Researcher: A phenylalanine on a helix of bacterial ferrous iron transport protein A sits at the heart of the site this nanobody faces.

The target sequence is: MALHRFRRRSRAGSDRKCPPDKPNLTQAQIDRPVLITGIDSTDQEMIDFLFTLGCFAGETITLISILADNYIIHVKGARYSIDTDLAKAILI

The starting nanobody is: QVQLQESGGGLVQAGGSLRLSCTTSGFTLSKYPMSWFRQAPGEEREFVGEINVKFGVARYADSVKGRFTISRDNAKNTFYLQMNSLKTEDTAVYYCARAKTDTFGASENYFGPWGQGTQVTVSS

The two are predicted to dock like this:
């Protein structure tokens, strides 16, 4: 929810943007390396698995392409295909 | 008895696309990690890609650089390799295999049984 006591989006014209509260990998530019800032998940098995791939805070990740619901990424010298749920968990 | 059979290979021009199929029987496809390997004449067998079962994450060799996509259709017991932007260096016999472990990067002896292979030839 907005930090303020009222939202300004409804009064602003068409030039207002509502940025995401927590940017994630689904919003990354293709072929542009970005830094992982954290993993947004309550599933400890998912967090542990992502860690084994190199997906943890401080590591660089690059979105290579998106094919349907699959995000092709490069991290720690390897390429992976992850689904949208995993991609949303990777904060940037 | 566990069996795997590759199909869908053939002759294609560079820049073209092919989809390979690995039809499986004797096991539940959704419960096993699966892989694609390839072997060019006079070369060692090369890892192409693998999919883990727990999270459905696929890992790819750097040589295919996001041009290939692994998928599966569990209802058809079929494991796929979609190959796009094909290059002459992609010419090889392609093999599917079941993995014995859900851990990425296992050595070749952790794969099996293997299919018979399907030839892919990319002409310039």
């Amino acid at each position: 929810m907005a930090l303020h006591r009222f939202r300004r989006r409804s009064r602003a014209g068409s030039d207002r943007k509502c940025p995401p509260d927590k940017p994630n990998l689904t919003q990354a530019q293709i072929d542009r390396p970005v830094l992982i800032t954290g993993i947004d998940s309550t599933d400890q098995e998912m967090i542990d698995f992502l860690f084994t791939l190199g997906c943890f805070a401080g590591e660089t990740i690059t979105l290579i392409s998106i094919l349907a619901d699959n995000y092709i990424i490069h991290v720690k010298g390897a390429r992976y295909s992850i689904d949208t749920d995993l991609a949303k968990a990777i904060l940037i | 008895q566990v069996q795997l059979q590759e199909s869908g290979g053939g002759l294609v021009q560079a820049g073209g696309s092919l989809r390979l199929s690995c039809t499986t029987s004797g096991f539940t496809l959704s419960k096993y990690p699966m892989s694609w390997f390839r072997q060019a004449p006079g070369e060692e067998r090369e890892f192409v890609g693998e999919i883990n079962v727990k999270f459905g994450v696929a890992r790819y060799a750097d040589s295919v650089k996001g041009r290939f996509t692994i998928s599966r259709d569990n209802a058809k017991n079929t494991f796929y390799l979609q190959m796009n932007s094909l290059k002459t260096e992609d010419t090889a016999v392609y093999y599917c295999a079941r993995a014995k472990t859900d851990t990425f990067g296992a050595s070749e002896n952790y794969f099996g049984p293997w299919g018979q292979g399907t030839q892919v030839t990319v002409s310039s």

How do they meet?

Modeller: The structures here are computed rather than measured, so every effect on binding is a prediction. Numbering runs sequentially along each chain, without an antibody scheme. That phenylalanine, target F49, is surrounded by binder N52, F55 and V57 from the CDR2 loop and F104 from CDR3. Binder K54 and D62 form salt bridges with target E45 and R79, respectively, while binder A58 and Y60 make backbone hydrogen bonds with target strand residues S81 and R79.

Researcher: What does the binder replacement Y110D do, in CDR3?

Modeller: The candidate ranks higher and becomes the working design. Neither tyrosine nor aspartate touches the target steadily, so contacts don't explain the gain.

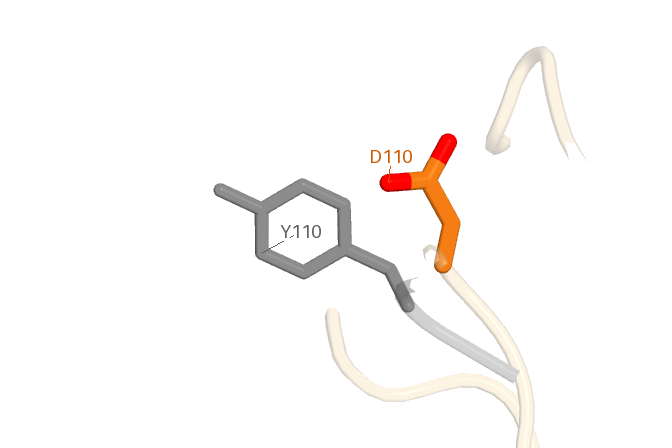
Y110D, with no target residue near enough to draw; close-ups show old side chains in gray, new ones in orange and target residues in blue. The close-ups each come from a single predicted structure, whose polar contacts are dashed; only those that persist from model to model count as bonds in the text.

Researcher: And K54R, in CDR2?

Modeller: It ranks lower, so lysine stays. Both side chains are positive and pair with target E45, leaving no evident reason for the drop.

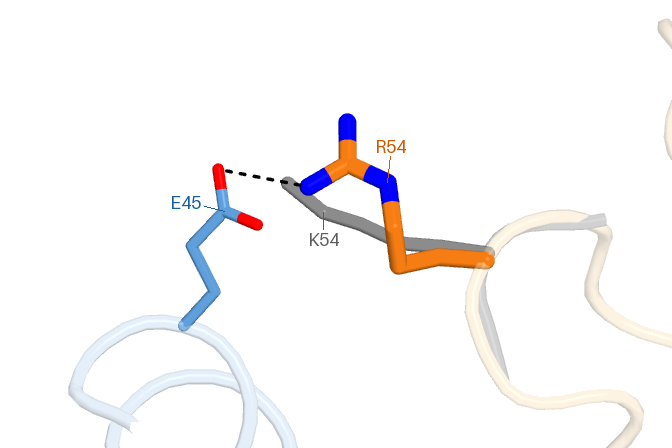
K54R beside target E45.

Researcher: What about N52I, V57L and R59E together in CDR2?

Modeller: They are expected to hurt badly. Originally, binder N52 lies against target F49, V57 against F49, Y80 and I82, and R59 against Y80. The candidate cannot be placed reliably. Altered shape or reversed charge could be responsible, but no replacement is isolated.

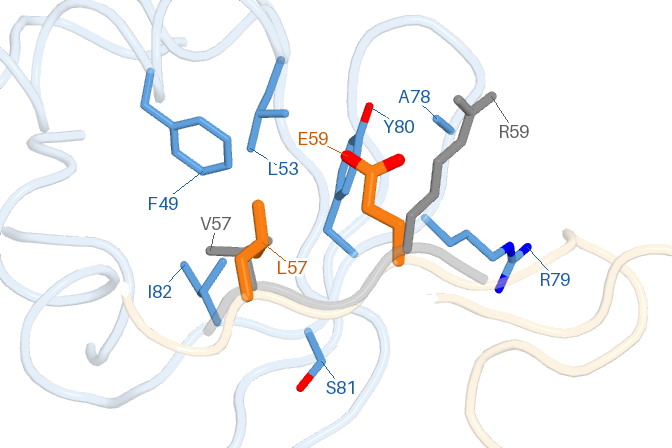
V57L and R59E overlaid on the earlier pose, near target F49, Y80 and I82.

Researcher: How does A58T fare, in the same loop?

Modeller: It ranks far lower. Alanine bonds through its backbone to target S81, while threonine leaves the pose uncertain. A backbone bond needs no particular side chain, so the cause may lie in how threonine fits this version of the loop.

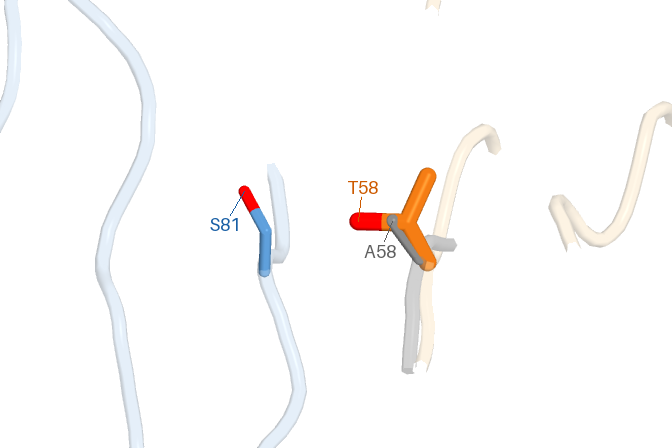
A58T beside target S81.

Researcher: And F111Y, in CDR3?

Modeller: This candidate ranks much lower. Binder F111 has no stable target contact, yet adding a hydroxyl leaves no dependable pose. Any effect is presumably indirect.

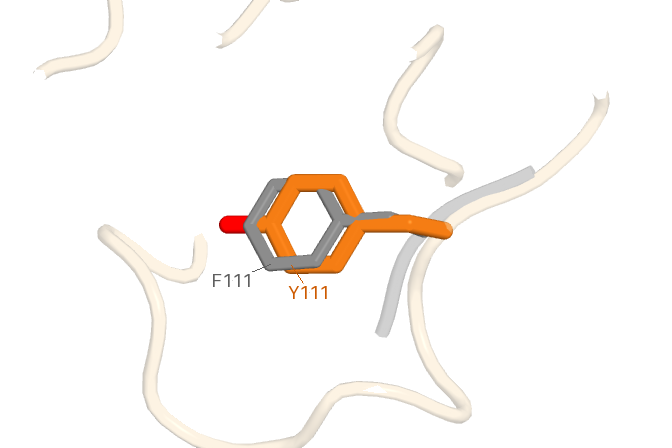
F111Y overlaid on the earlier pose, with no target residue nearby.

Researcher: What happens with F55L, in CDR2?

Modeller: It is expected to hurt greatly. Binder F55 rests on target E45, M46 and F49, and with leucine the placement becomes unreliable. Leucine is also hydrophobic, which suggests that this helix favors the broad, flat ring.

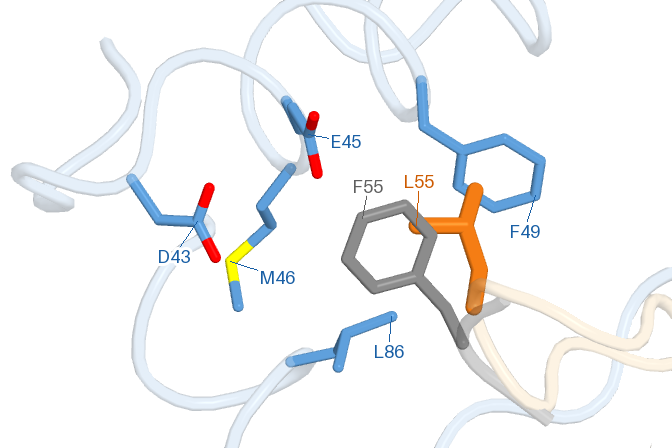
F55L overlaid on the earlier pose, near target E45, M46 and F49.

Researcher: And nearby V53S?

Modeller: It ranks far lower, with no trustworthy pose. Binder V53 makes no lasting target contact. It may support CDR2 through hydrophobic bulk that small, polar serine lacks.

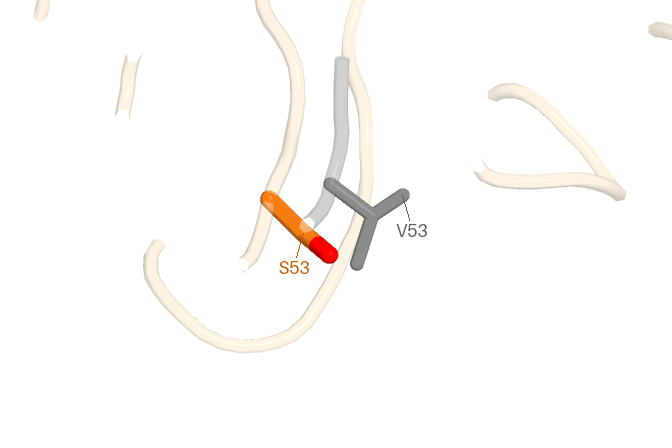
V53S, with no target residue nearby.

Researcher: What about E108P, in CDR3?

Modeller: That ranks lower and is set aside. Proline removes a charge and restricts the backbone, but neither residue consistently reaches the target, so contacts offer no explanation.

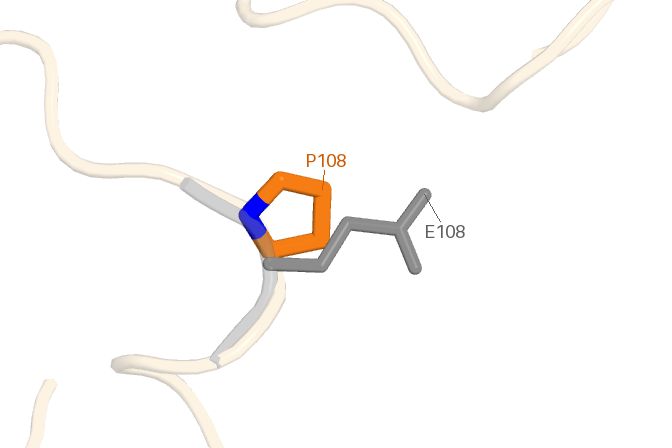
E108P, with the old binder overlaid on the new pose and no target residue nearby.

Researcher: How do N52V, K54H and V57L do in CDR2?

Modeller: Together they rank far lower. In the working design, binder N52 and V57 touch target F49, and K54 pairs with target E45; the candidate has no clear placement. Mostly neutral histidine could weaken that pairing, though any of the three may contribute.

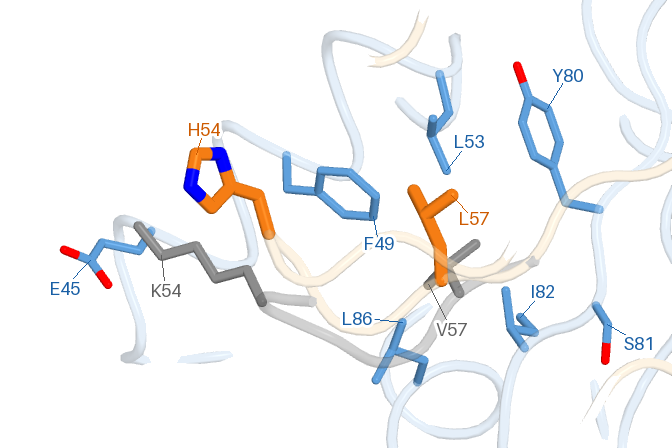
V57L and K54H overlaid on the earlier pose, near target E45, F49, Y80 and I82.

Researcher: And R59Y, at the end of CDR2?

Modeller: It is expected to hurt substantially. Binder R59 lies against target Y80, and tyrosine yields no convincing pose. Arginine's flexible chain may fit beside that ring better than a second rigid ring does.

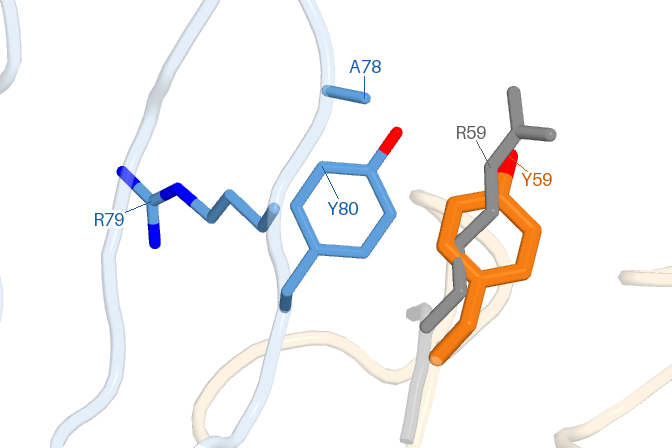
R59Y near target A78, R79 and Y80.

Researcher: What if CDR2 takes F55H, A58V and R59L?

Modeller: The candidate ranks lower. Binder H55 retains target M46 and F49 but loses E45. Binder V58 keeps the backbone bond to target S81, and L59 still meets target Y80. Reduced helix coverage might matter, but it isn't tested separately.

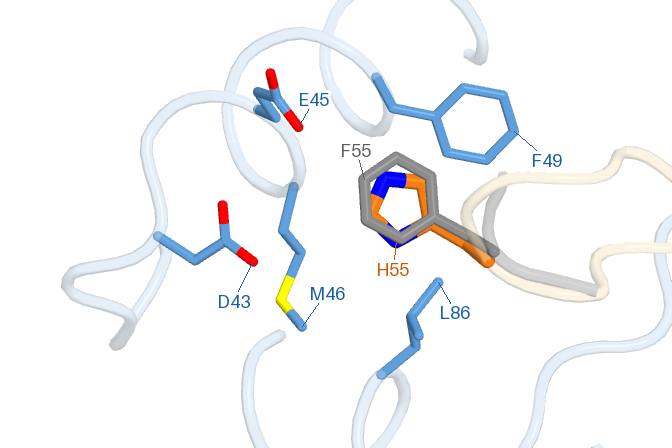
F55H near target E45, M46 and F49.

Researcher: And K54D?

Modeller: It ranks far lower. The salt bridge from binder K54 to target E45 gives way to an uncertain pose, plausibly because aspartate puts a negative charge beside an acidic patch. The working design still carries only Y110D.

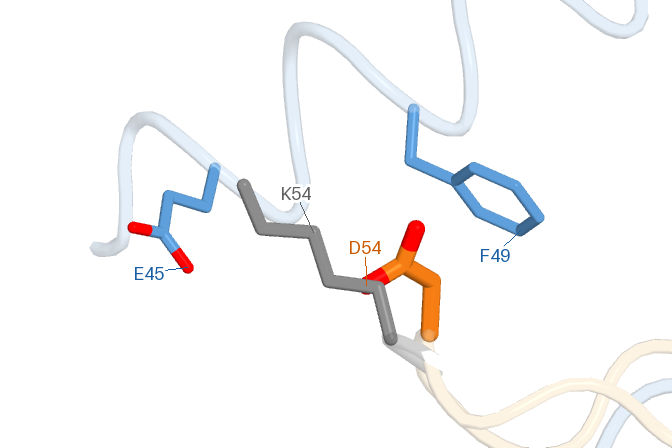
K54D near target E45 and F49.

Researcher: What about N52H, V53M and A58T together in CDR2?

Modeller: They rank far higher, and all three enter the working design. Binder H52 touches target F49 as asparagine did, M53 still has no steady contact, and T58 keeps the backbone bond to target S81. In the binder's framework, Y60 loses its backbone bond to target R79, and K65 now sits near that like charge.

These contacts don't account for such a gain. Histidine's ring may suit target F49, but no replacement can take sole credit. Since A58T alone ranks far lower, its effect appears to depend on its neighbors.

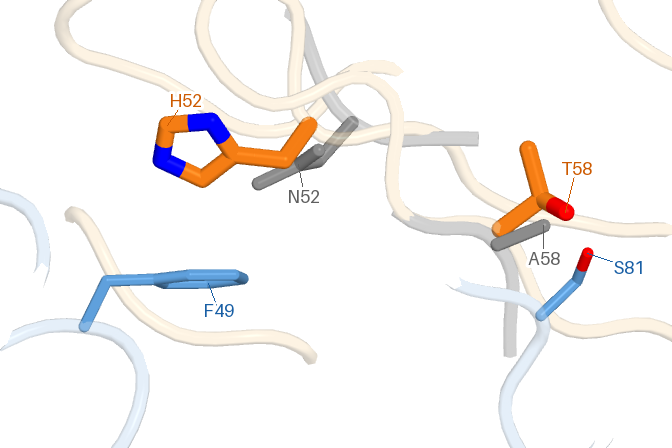
A58T and N52H near target F49 and S81.

Researcher: How does K54R fare in this setting?

Modeller: It ranks about level, so lysine stays. Arginine keeps the packing and salt bridge with target E45 and adds a bridge to target D43. An extra charge pair need not improve predicted binding.

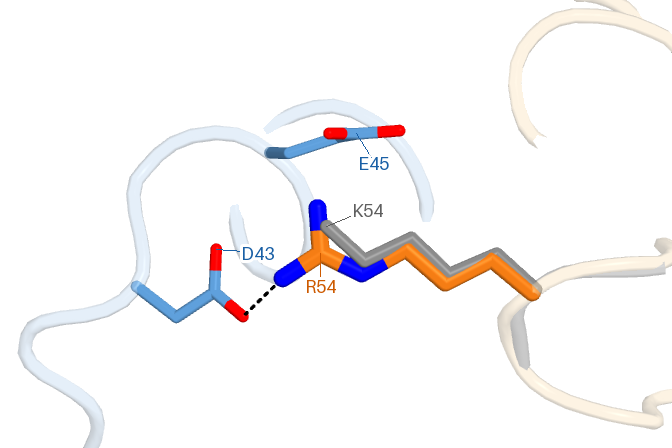
K54R near target D43 and E45.

Researcher: And V57N and R59T in CDR2, with F104R in CDR3?

Modeller: They are expected to hurt severely. Between them, the original residues cover target F49, L53, Y80 and I82, while the candidate has no reliable pose. Polar or charged replacements probably suit this largely hydrophobic surface poorly, though their effects can't be separated.

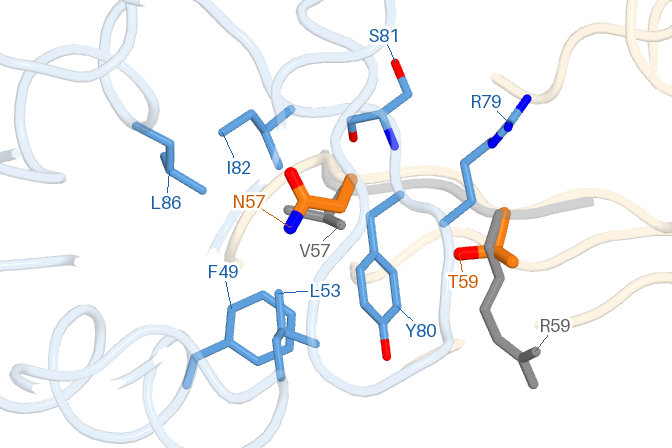
V57N and R59T overlaid on the earlier pose, near target F49, L53, Y80 and I82.

Researcher: What does H52L do?

Modeller: It ranks far lower. Binder H52 sits against target F49, whereas leucine leaves the placement in doubt. Hydrophobicity alone seems insufficient here.

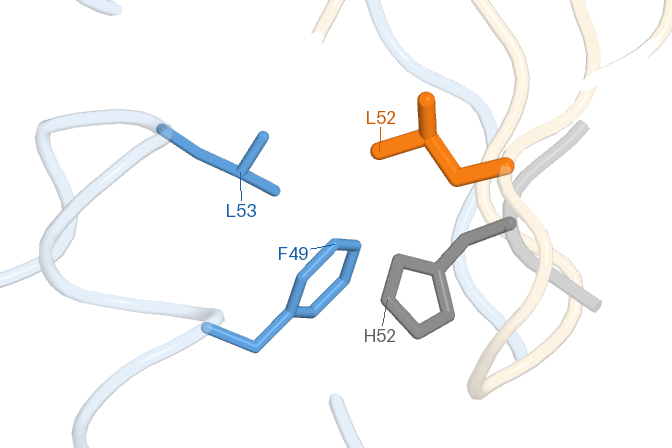
H52L near target F49 and L53.

Researcher: And H52W?

Modeller: Tryptophan also ranks far lower, although it touches target F49 just as histidine does. The position may prefer a compact side chain with polar atoms, and histidine stays.

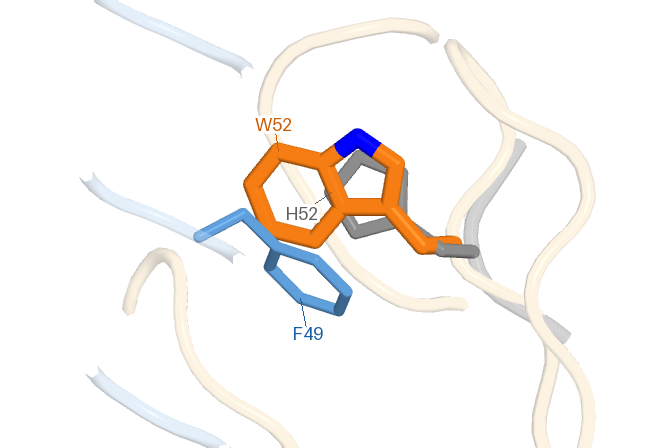
H52W beside target F49.

Researcher: What about P33I in CDR1, with K54R and E108P?

Modeller: The combination is expected to help and becomes the working design. Binder I33 grazes target F49, where proline had no steady contact. Binder R54 adds target D43 to the existing E45 pairing, and position 108 still makes no stable contact. K54R alone is neutral here and E108P ranks lower in an earlier setting, so P33I may contribute, but it is never isolated.

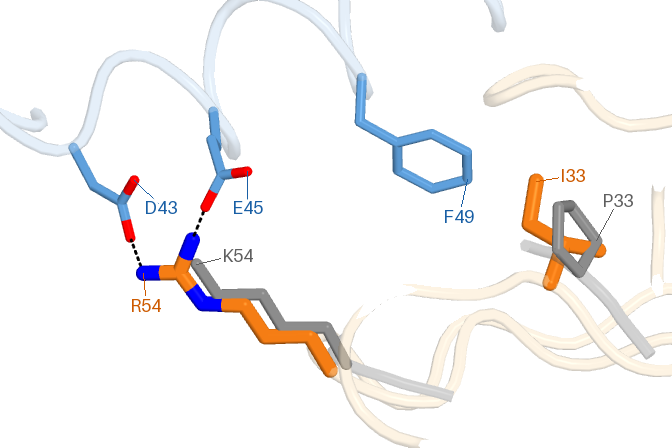
K54R and P33I near target D43, E45 and F49.

Researcher: And F55R and G56I in CDR2, with T103L in CDR3?

Modeller: That candidate ranks far lower. Binder R55 keeps phenylalanine's contacts and forms salt bridges with target D43 and E45, while binder R54 loses D43. Binder I56 brushes target S81, I82 and D83, where glycine only skimmed S81. Binder T103 rested on target T52, which leucine hardly reaches, and binder K65 now leans on target R79. The adjacent arginines may compete, or losing glycine may strain the loop, but neither is established.

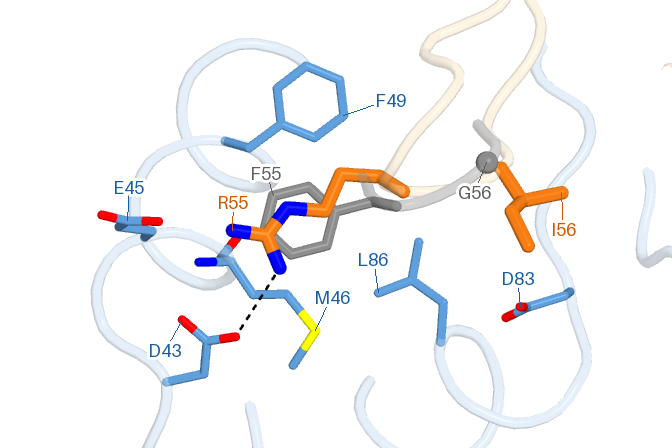
F55R and G56I near target D43, E45, M46, F49 and D83.

Researcher: Which design is best overall?

Modeller: The working design carrying P33I, N52H, V53M, K54R, A58T, E108P and Y110D. It ranks far higher than the start, and its interface is predicted with confidence.

Its sequence is: QVQLQESGGGLVQAGGSLRLSCTTSGFTLSKYIMSWFRQAPGEEREFVGEIHMRFGVTRYADSVKGRFTISRDNAKNTFYLQMNSLKTEDTAVYYCARAKTDTFGASPNDFGPWGQGTQVTVSS

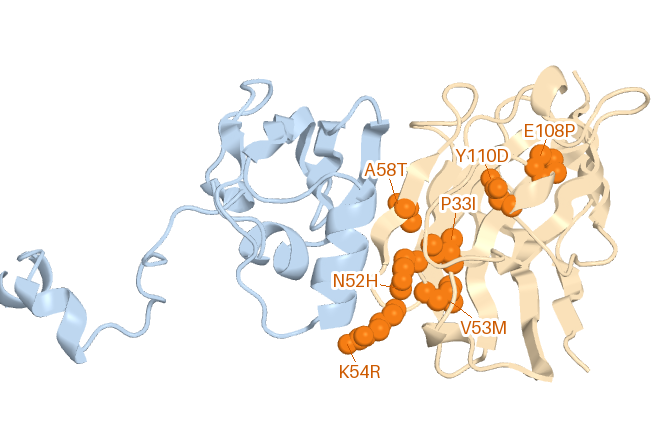
The final complex, with the target pale blue, the binder pale orange and side chains that differ from the start as orange spheres.

Researcher: What does this target want from a binder?

Modeller: The predictions favor a close fit around target F49 and Y80, supplied mainly by CDR2. On the binder, that means compact histidine at 52, phenylalanine at 55 and arginine at 59. Hydrophobic V57 and F104 complete the patch, and T103 meets target T52, although those three change only in combinations. Binder 54 favors a positive charge facing the target's acidic D43 and E45, and binder 58 supplies a backbone bond to target S81, with its best side chain depending on the surrounding loop.

The predictions disfavor aspartate at binder 54, leucine or tryptophan at 52, leucine at 55 and tyrosine at 59, as well as serine at 53 and tyrosine at 111, outside the direct contacts. They also favor judging replacements in context over simply adding contacts, since one that ranks lower alone can belong to a combination that ranks higher.